# Mutations in a minibinder against a Segatella RHS repeat protein

The target is an RHS repeat protein from Segatella, possibly a single domain of it. Its binding site consists mainly of strands and loops, which present many aromatic and aliphatic side chains alongside several basic ones. All structures and effects described here are predicted, and none is measured.

Target sequence: MIFCKRHIEYKGKDGVPVTLLWSYNYQCPVMKIVGATYNEMKSLSSYVALLGGRNYLPKSILQSIYDIVRNRACQTTAYVYGDRLNLSSVIEPNGYETRYSYDSEGRLESVEDYLGVLHEYSYNFKRK

The 64-residue binder meets this site with two helices and their adjoining loops.

Starting binder sequence: DRVLSDEEVYEALMEFFERVLRPLESRDPPQIRVLLETLRSMMEDVPGFSDYYRRILRRAARRR

Modelled complex:
């Protein structure tokens, strides 16, 4: 399937609109908004229409849009990507962030939740 | 712009996860599980989601 220059919008179970914003040339979802349509999102920030076509999305730009969108009465989740477009963190509607770290070969090395609890993985049978 | 059907949403997100997972799937089952749980959280309120999610879990297990 080809992600042209289109956002994804659908209705949740109670008819509440859900909008998925994309970036990285429409390859990666970067934000899920429950409670707003795409047109409403565009009215909140001029950057919204430009996200999909960006080759790269700095976390600082995504964070600024996340902060603006949260000021409405909606639930917003941000998805941050790093090298090779691996998911590097998820920022939940309440602002809590879970971070994912990868080794030099791209394998998941650890997961750190919002409380700072670290879950580590070993790939040479040297699990701690 | 138009509202996508449930199936179109699922297929768009499956295409994304297959593309992102393909370079890594043969190496790292915990990484696959993290990404699939993220997919699950993106789509948990869409009807029919559990069937697509179960199918993807089977494919990920087969590819390792």
């Amino acid at each position: 399937m080809i992600f042209c220059k289109r956002h994804i919008e659908y209705k949740g179970k109670d008819g509440v609109p859900v909008t998925l914003l994309w970036s990285y040339n429409y390859q990666c979802p970067v934000m899920k908004i429950v409670g707003a349509t795409y047109n409403e999102m565009k009215s909140l920030s001029s950057y919204v229409a430009l996200l999909g076509g960006r080759n790269y999305l700095p976390k600082s730009i995504l964070q600024s849009i996340y902060d603006i969108v949260r000021n409405r009465a909606c639930q917003t989740t941000a998805y941050v990507y790093g090298d090779r477009l691996n998911l590097s963190s998820v920022i939940e509607p309440n602002g809590y962030e879970t971070r994912y770290s990868y080794d030099s070969e791209g394998r998941l090395e650890s997961v750190e939740d919002y409380l700072g609890v670290l879950h580590e993985y070993s790939y040479n049978f040297k699990r701690k | 712009d138009r509202v996508l059907s449930d199936e179109e949403v699922y297929e768009a997100l499956m295409e994304f996860f297959e593309r992102v997972l393909r370079p890594l799937e043969s190496r790292d089952p915990p990484q696959i599980r993290v990404l699939l749980e993220t997919l699950r959280s993106m789509m948990e309120d869409v009807p029919g989601f559990s069937d697509y999610y179960r199918r993807i879990l089977r494919r990920a297990a087969r590819r390792r």

Each step mutates the reference, meaning the best binder so far, and is compared with it. Mutations carry forward only when a variant becomes the reference.

1. E11P replaces a helix 1 glutamate without steady target contact, and V46L enlarges a loop valine resting on target Tyr10. The variant is predicted to be strongly affinity-enhancing and becomes the reference. Leu46 still meets Tyr10, Pro11 has no steady partner, and the binder's N-terminus gains contacts, including a backbone hydrogen bond with target His7. Either mutation could be responsible.

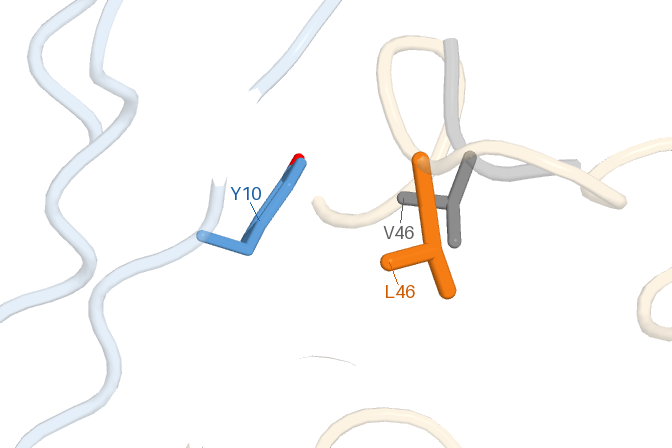
V46L beside target Tyr10, with the old side chain gray, the new one orange and target residues blue. Each close-up shows one of several predicted models, with close polar atoms joined by dashes; the discussion ignores those that don't recur across predictions.

2. L4S, D6Q, D28H and D45N come together. On the target, Leu4 lies along Arg6 to Glu9, Asp6 hydrogen-bonds to Lys11, Asp28 to Leu108 and Tyr123, and Asp45 forms a salt bridge with Lys32. The expected effect is much weaker binding. No reliable pose emerges, perhaps because several polar anchors change at once.

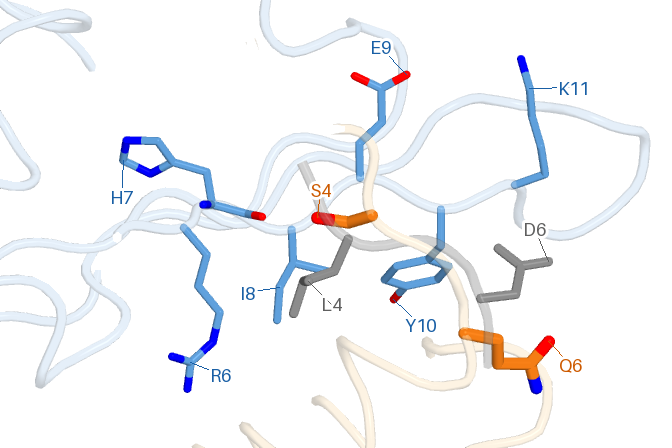
L4S and D6Q, laid onto the earlier pose, with target Arg6 to Lys11.

3. A12S and E15K alter helix 1, where Ala12 grazes target Trp22 and Glu15 pairs with target Arg6. Q31M and M42D alter helix 2, where Gln31 meets target Tyr102 and Met42 lies against target Pro29 and Tyr79. The modelled interface is far less stable. The binder cannot be placed confidently, and a charge in the hydrophobic seat of Met42 is one plausible cause.

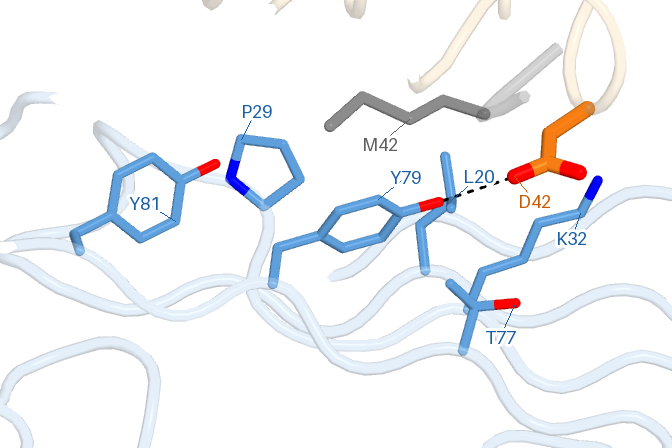
M42D among target Pro29, Lys32, Tyr79 and Tyr81.

4. F16I removes a helix 1 ring nestled among target Trp22, Cys28, Pro29 and Tyr81, while P30L replaces a helix 2 proline touching target Tyr121. The pair is predicted to lower affinity sharply. Leu30 retains Tyr121, but Ile16 keeps only Trp22, suggesting that the smaller, branched side chain cannot fill the ring's space.

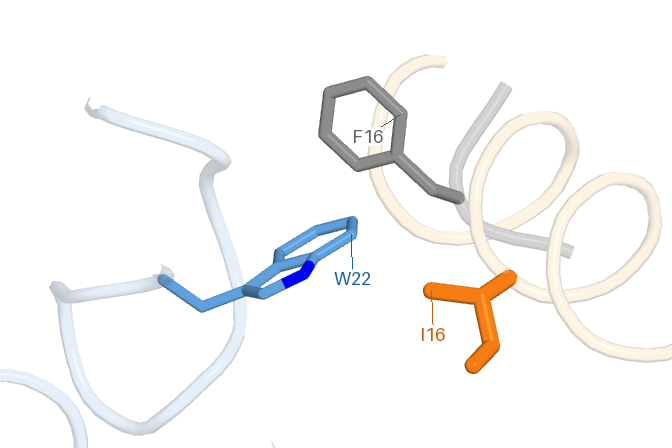
F16I beside target Trp22, with the old binder laid onto the new pose.

5. L13A, P30G and Q31S shrink helical residues that touch target Trp22, Tyr121 and Tyr102, respectively, and D45Y removes the acid facing target Lys32. Binding is expected to become much weaker. There is no dependable pose, and lost packing and the missing charge may both contribute.

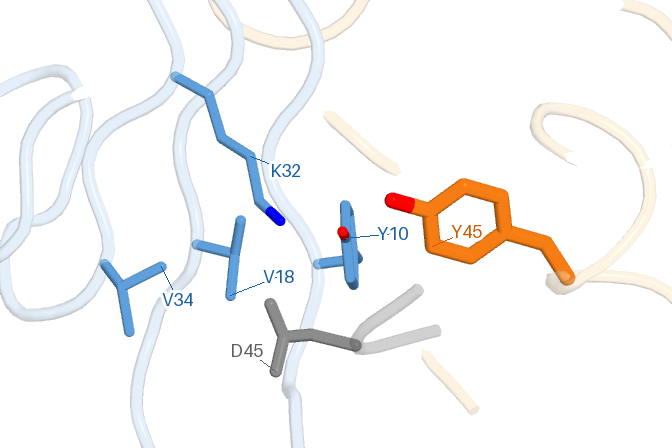
D45Y, laid onto the earlier pose, with target Tyr10, Val18, Lys32 and Val34.

6. L4S replaces the loop leucine lying on target Arg6 and Ile8, and R19L replaces a helix 1 arginine hydrogen-bonded to the backbone of target Gln27. The computed interface is more stable, making this the reference. Ser4 hydrogen-bonds to target Arg6 and His7, Leu19 still touches Gln27, and binder Glu8 takes over the Arg6 salt bridge from Glu15. This rearranged polar network may explain the gain.

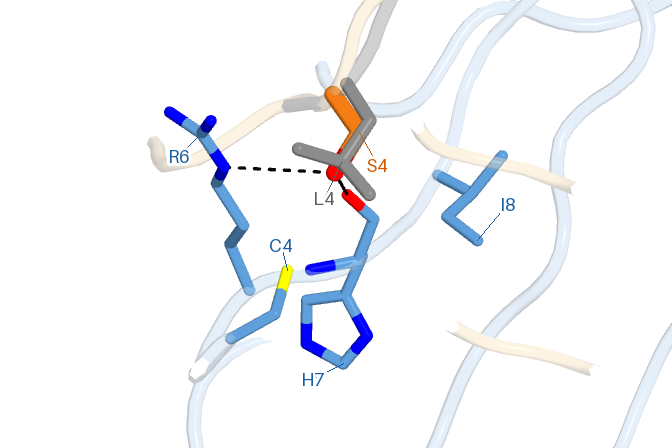
L4S with target Cys4, Arg6, His7 and Ile8.

7. D45R alone reverses the charge of the loop aspartate paired with target Lys32. It is predicted to be strongly affinity-lowering. No convincing pose is found, probably because attraction to the lysine gives way to repulsion.

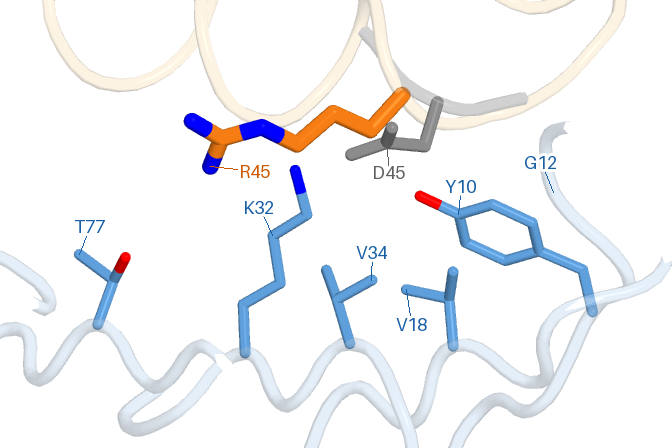
D45R, laid onto the earlier pose, near target Tyr10, Val18, Lys32 and Val34.

8. D45Y, now alone, exchanges that same partner of target Lys32 for a neutral ring. The expected effect is much weaker binding. The pose is again unresolved, so repulsion is not needed for the loss; removing the acid, or adding bulk, appears sufficient.

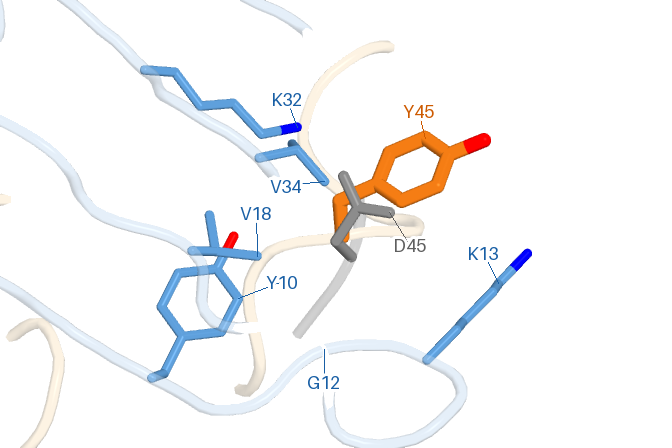
D45Y, laid onto the earlier pose, near target Tyr10, Lys13 and Lys32.

9. S4H replaces the serine bonded to target Arg6 and His7, and V20A trims a helix 1 valine that just brushes target Leu85. The modelled interface is about as stable as before, and the reference stands. His4 keeps hydrogen bonds to both partners, while Ala20 gives up a contact that probably matters little.

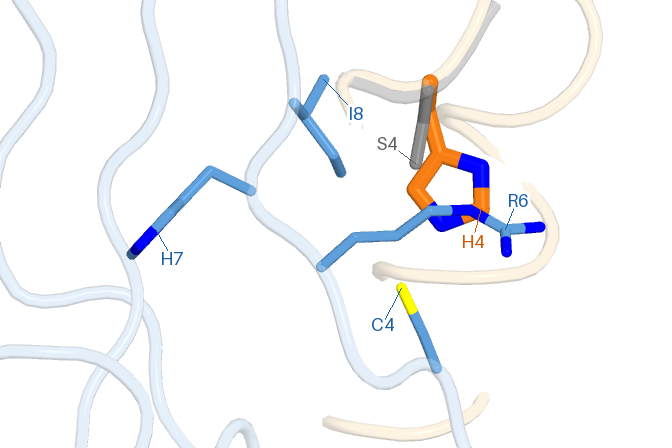
S4H with target Cys4, Arg6, His7 and Ile8.

10. D28F replaces the loop aspartate that touches target Arg107 and hydrogen-bonds to Tyr123 and the Leu108 backbone, while L46M changes the leucine on target Tyr10. The prediction is a large loss of affinity. Met46 keeps Tyr10, but Phe28 keeps only Arg107. Its inability to make those hydrogen bonds is the likelier cause.

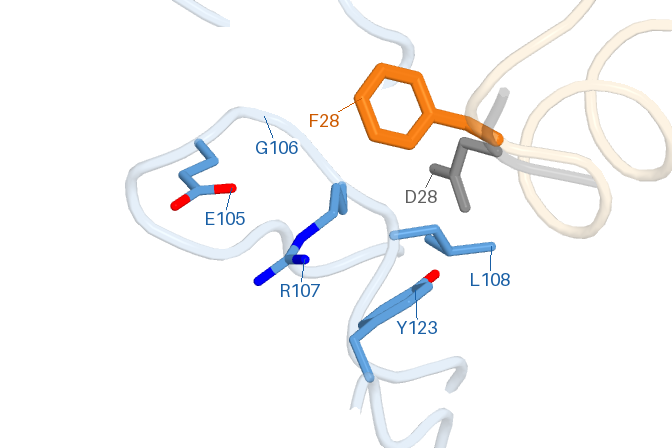
D28F with target Arg107, Leu108 and Tyr123.

11. L13M changes the leucine on target Trp22, and Q31N shortens the glutamine that contacts target Tyr102 and Gly106. Binding is expected to weaken greatly. Met13 adds target Pro29, while Asn31 leaves Tyr102 and bonds to the target Leu108 backbone, which binder Asp28 releases. Binder Ala12 also loses Trp22, so the new contacts may displace more useful ones.

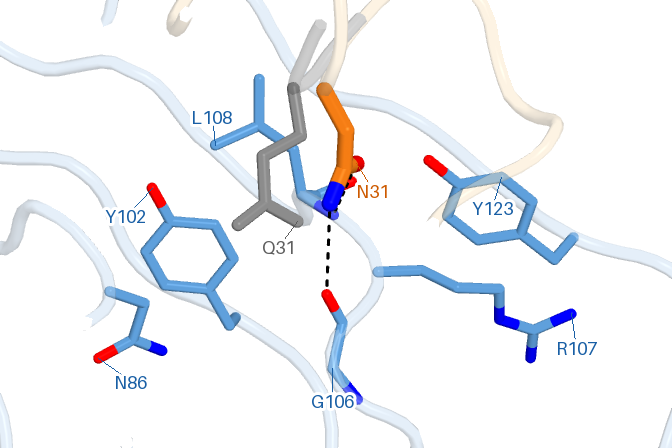
Q31N with target Tyr102, Gly106, Arg107 and Leu108.

12. A12W, E15D, P23L and D28R are combined. Ala12 touches target Trp22, Glu15 touches target Phe3, Pro23 has no steady partner, and Asp28 bonds to target Leu108 and Tyr123. The computed interface is less stable. Trp12 reaches target Cys4, Ile8 and Trp22, but binder Leu13 and Phe16 lose Trp22, possibly through crowding. Neither Asp15 nor Arg28 holds a contact.

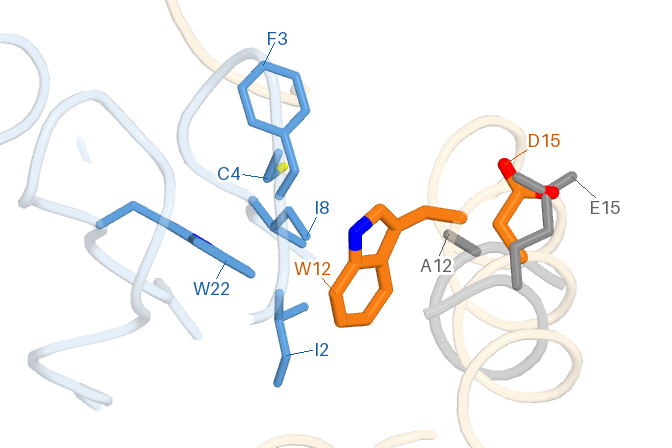
A12W and E15D near target Phe3, Cys4, Ile8 and Trp22, with the old binder laid onto the new pose.

13. D1N neutralizes the N-terminal aspartate, which forms a salt bridge with target Lys42. The variant is predicted to be affinity-enhancing and becomes the reference. Asn1 only skims target Glu9, Tyr38 and Asn39, and the contacts do not explain the gain.

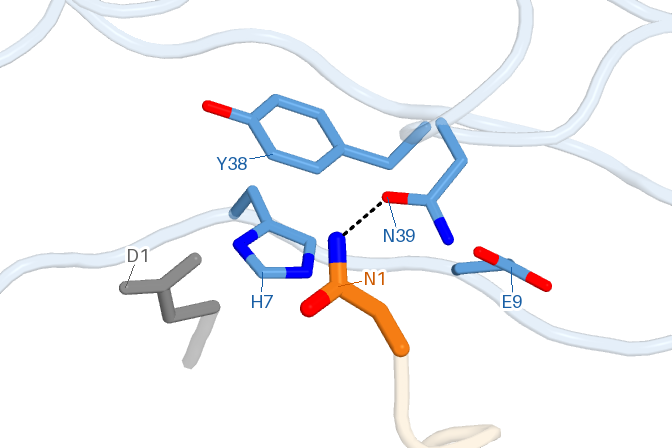
D1N near target Glu9, Tyr38 and Asn39, with the old binder laid onto the new pose.

14. L19R, V20R, P30Y and D45E change residues facing target Gln27, Leu85, Tyr121 and Lys32, respectively. The expected effect is stronger binding, and all four enter the reference. Arg19 and Arg20 hydrogen-bond to the backbones of Gln27 and Leu85, and Tyr30 spreads over target Leu108, Tyr121 and Tyr123. Glu45 keeps the salt bridge while reaching target Tyr10, Val18 and Val34, and binder Glu44 also pairs with Lys32. Longer reach plausibly helps, although no mutation is isolated.

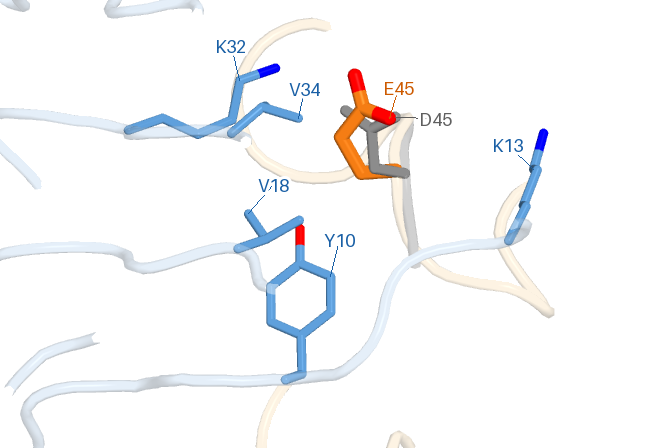
D45E with target Tyr10, Lys13, Val18, Lys32 and Val34.

15. S4H replaces a serine whose backbone now bonds to target Glu9, and D6P replaces a helix 1 aspartate now without steady contact. The modelled interface is more stable, and the variant becomes the reference. His4 adds packing against target Ile8 and a further bond to the Glu9 backbone. Pro6 has no steady partner but may stiffen the start of the helix; S4H brings no gain in the setting of step 9.

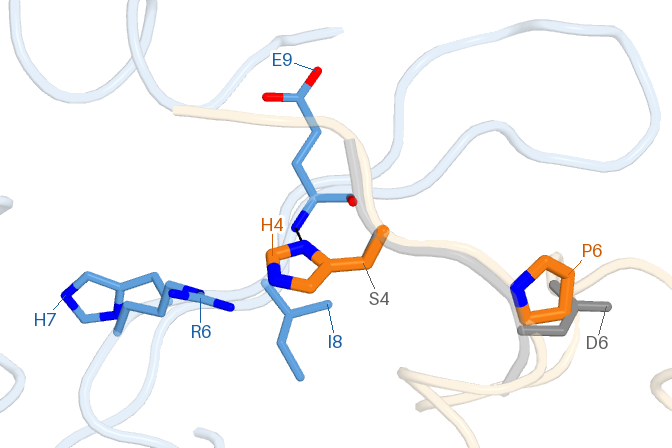
S4H and D6P with target Arg6 to Glu9.

16. R20W replaces the arginine bonded to the backbone of target Arg84 and Leu85, and E45V removes the glutamate paired with target Lys32. The pair is predicted to be strongly affinity-lowering. No trustworthy pose results, which fits a need for an acid at position 45, though the bulky tryptophan may contribute.

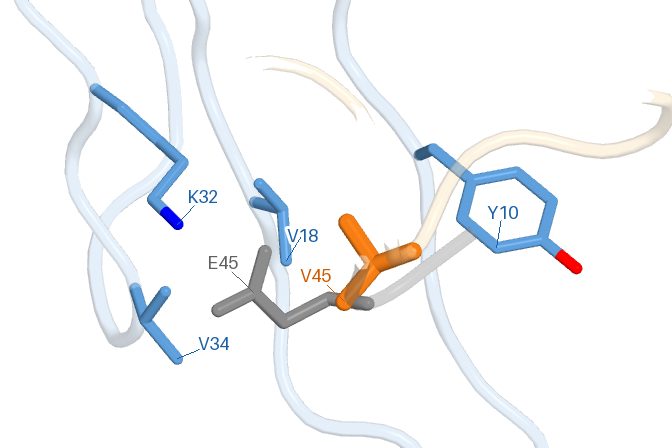
E45V with target Tyr10, Val18, Lys32 and Val34.

17. R2F, V9I, Y30F and E45R come together. Arg2 lies near the like-charged target Arg6, Val9 on target Ile8 and Tyr10, Tyr30 on target Leu108, Tyr121 and Tyr123, and Glu45 against target Lys32. Binding is expected to become much weaker. Phe2 gains packing against Arg6, Ile9 keeps its partners, and Phe30 loses Leu108. Arg45 pairs with target Asp14, apparently a poor substitute for the Lys32 bridge.

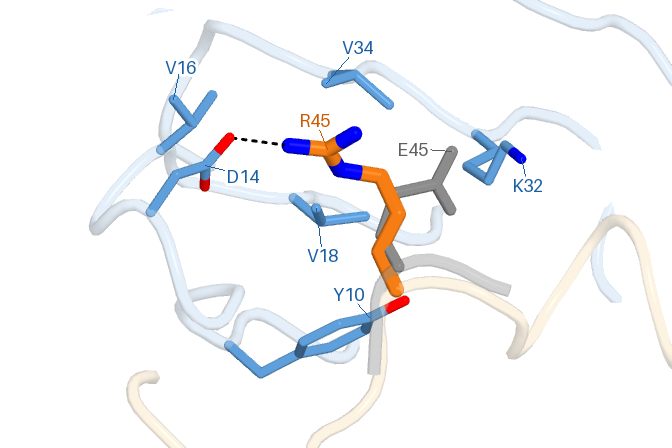
E45R with target Asp14, Val18, Lys32 and Val34.

18. N1S changes an asparagine in glancing contact with target Asn39, and Q31A truncates the glutamine on target Tyr102 and Gly106. The computed interface is about as stable as before, so the reference stands. Ser1 meets target Tyr38, Ala31 grazes target Leu108, and binder Arg27 bonds to the backbone of target Glu105. The glutamine seems dispensable, unless these gains offset its loss.

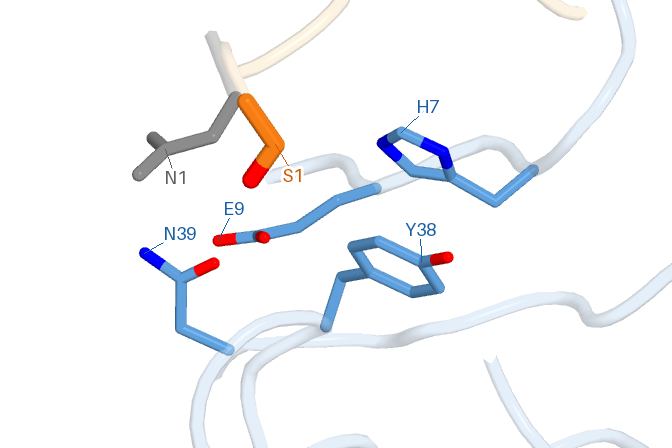
N1S near target His7, Glu9, Tyr38 and Asn39.

The best design is the variant from step 15, which has a confidently modelled interface and is predicted to bind far better than the start. Its net mutations are D1N, L4H, D6P, E11P, V20R, P30Y, D45E and V46L.

Final binder sequence: NRVHSPEEVYPALMEFFERRLRPLESRDPYQIRVLLETLRSMMEELPGFSDYYRRILRRAARRR

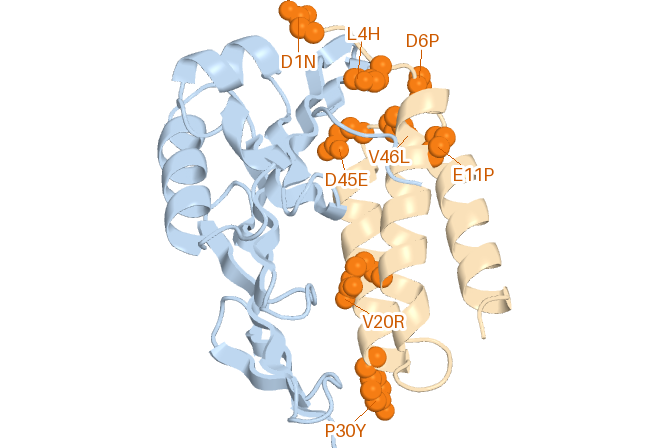
The final complex, with the target pale blue, the binder pale orange and side chains that differ from the start as orange spheres.

The predictions most clearly favor an acid at binder position 45, facing target Lys32, with glutamate also reaching the neighboring valines. Evidence elsewhere comes mostly from combined mutations and is less certain. It favors a hydrophobic center, with binder Phe16 among target Trp22, Pro29 and Tyr81, a small Ala12 and aliphatic Leu13 beside it, and Met42 on target Pro29 and Tyr79. Around target Leu108 and Tyr123, it favors a hydrogen-bonding Asp28 and an aromatic Tyr30. Binder Arg20 and the N-terminal loop add hydrogen bonds to the target backbone.

Binder position 4 accepts several side chains, and position 31 appears to tolerate alanine. The changes to avoid are a neutral or positive residue at 45 and, more tentatively, loss of the ring at 16, replacement of the aspartate at 28, a charge at 42 and bulk at 12.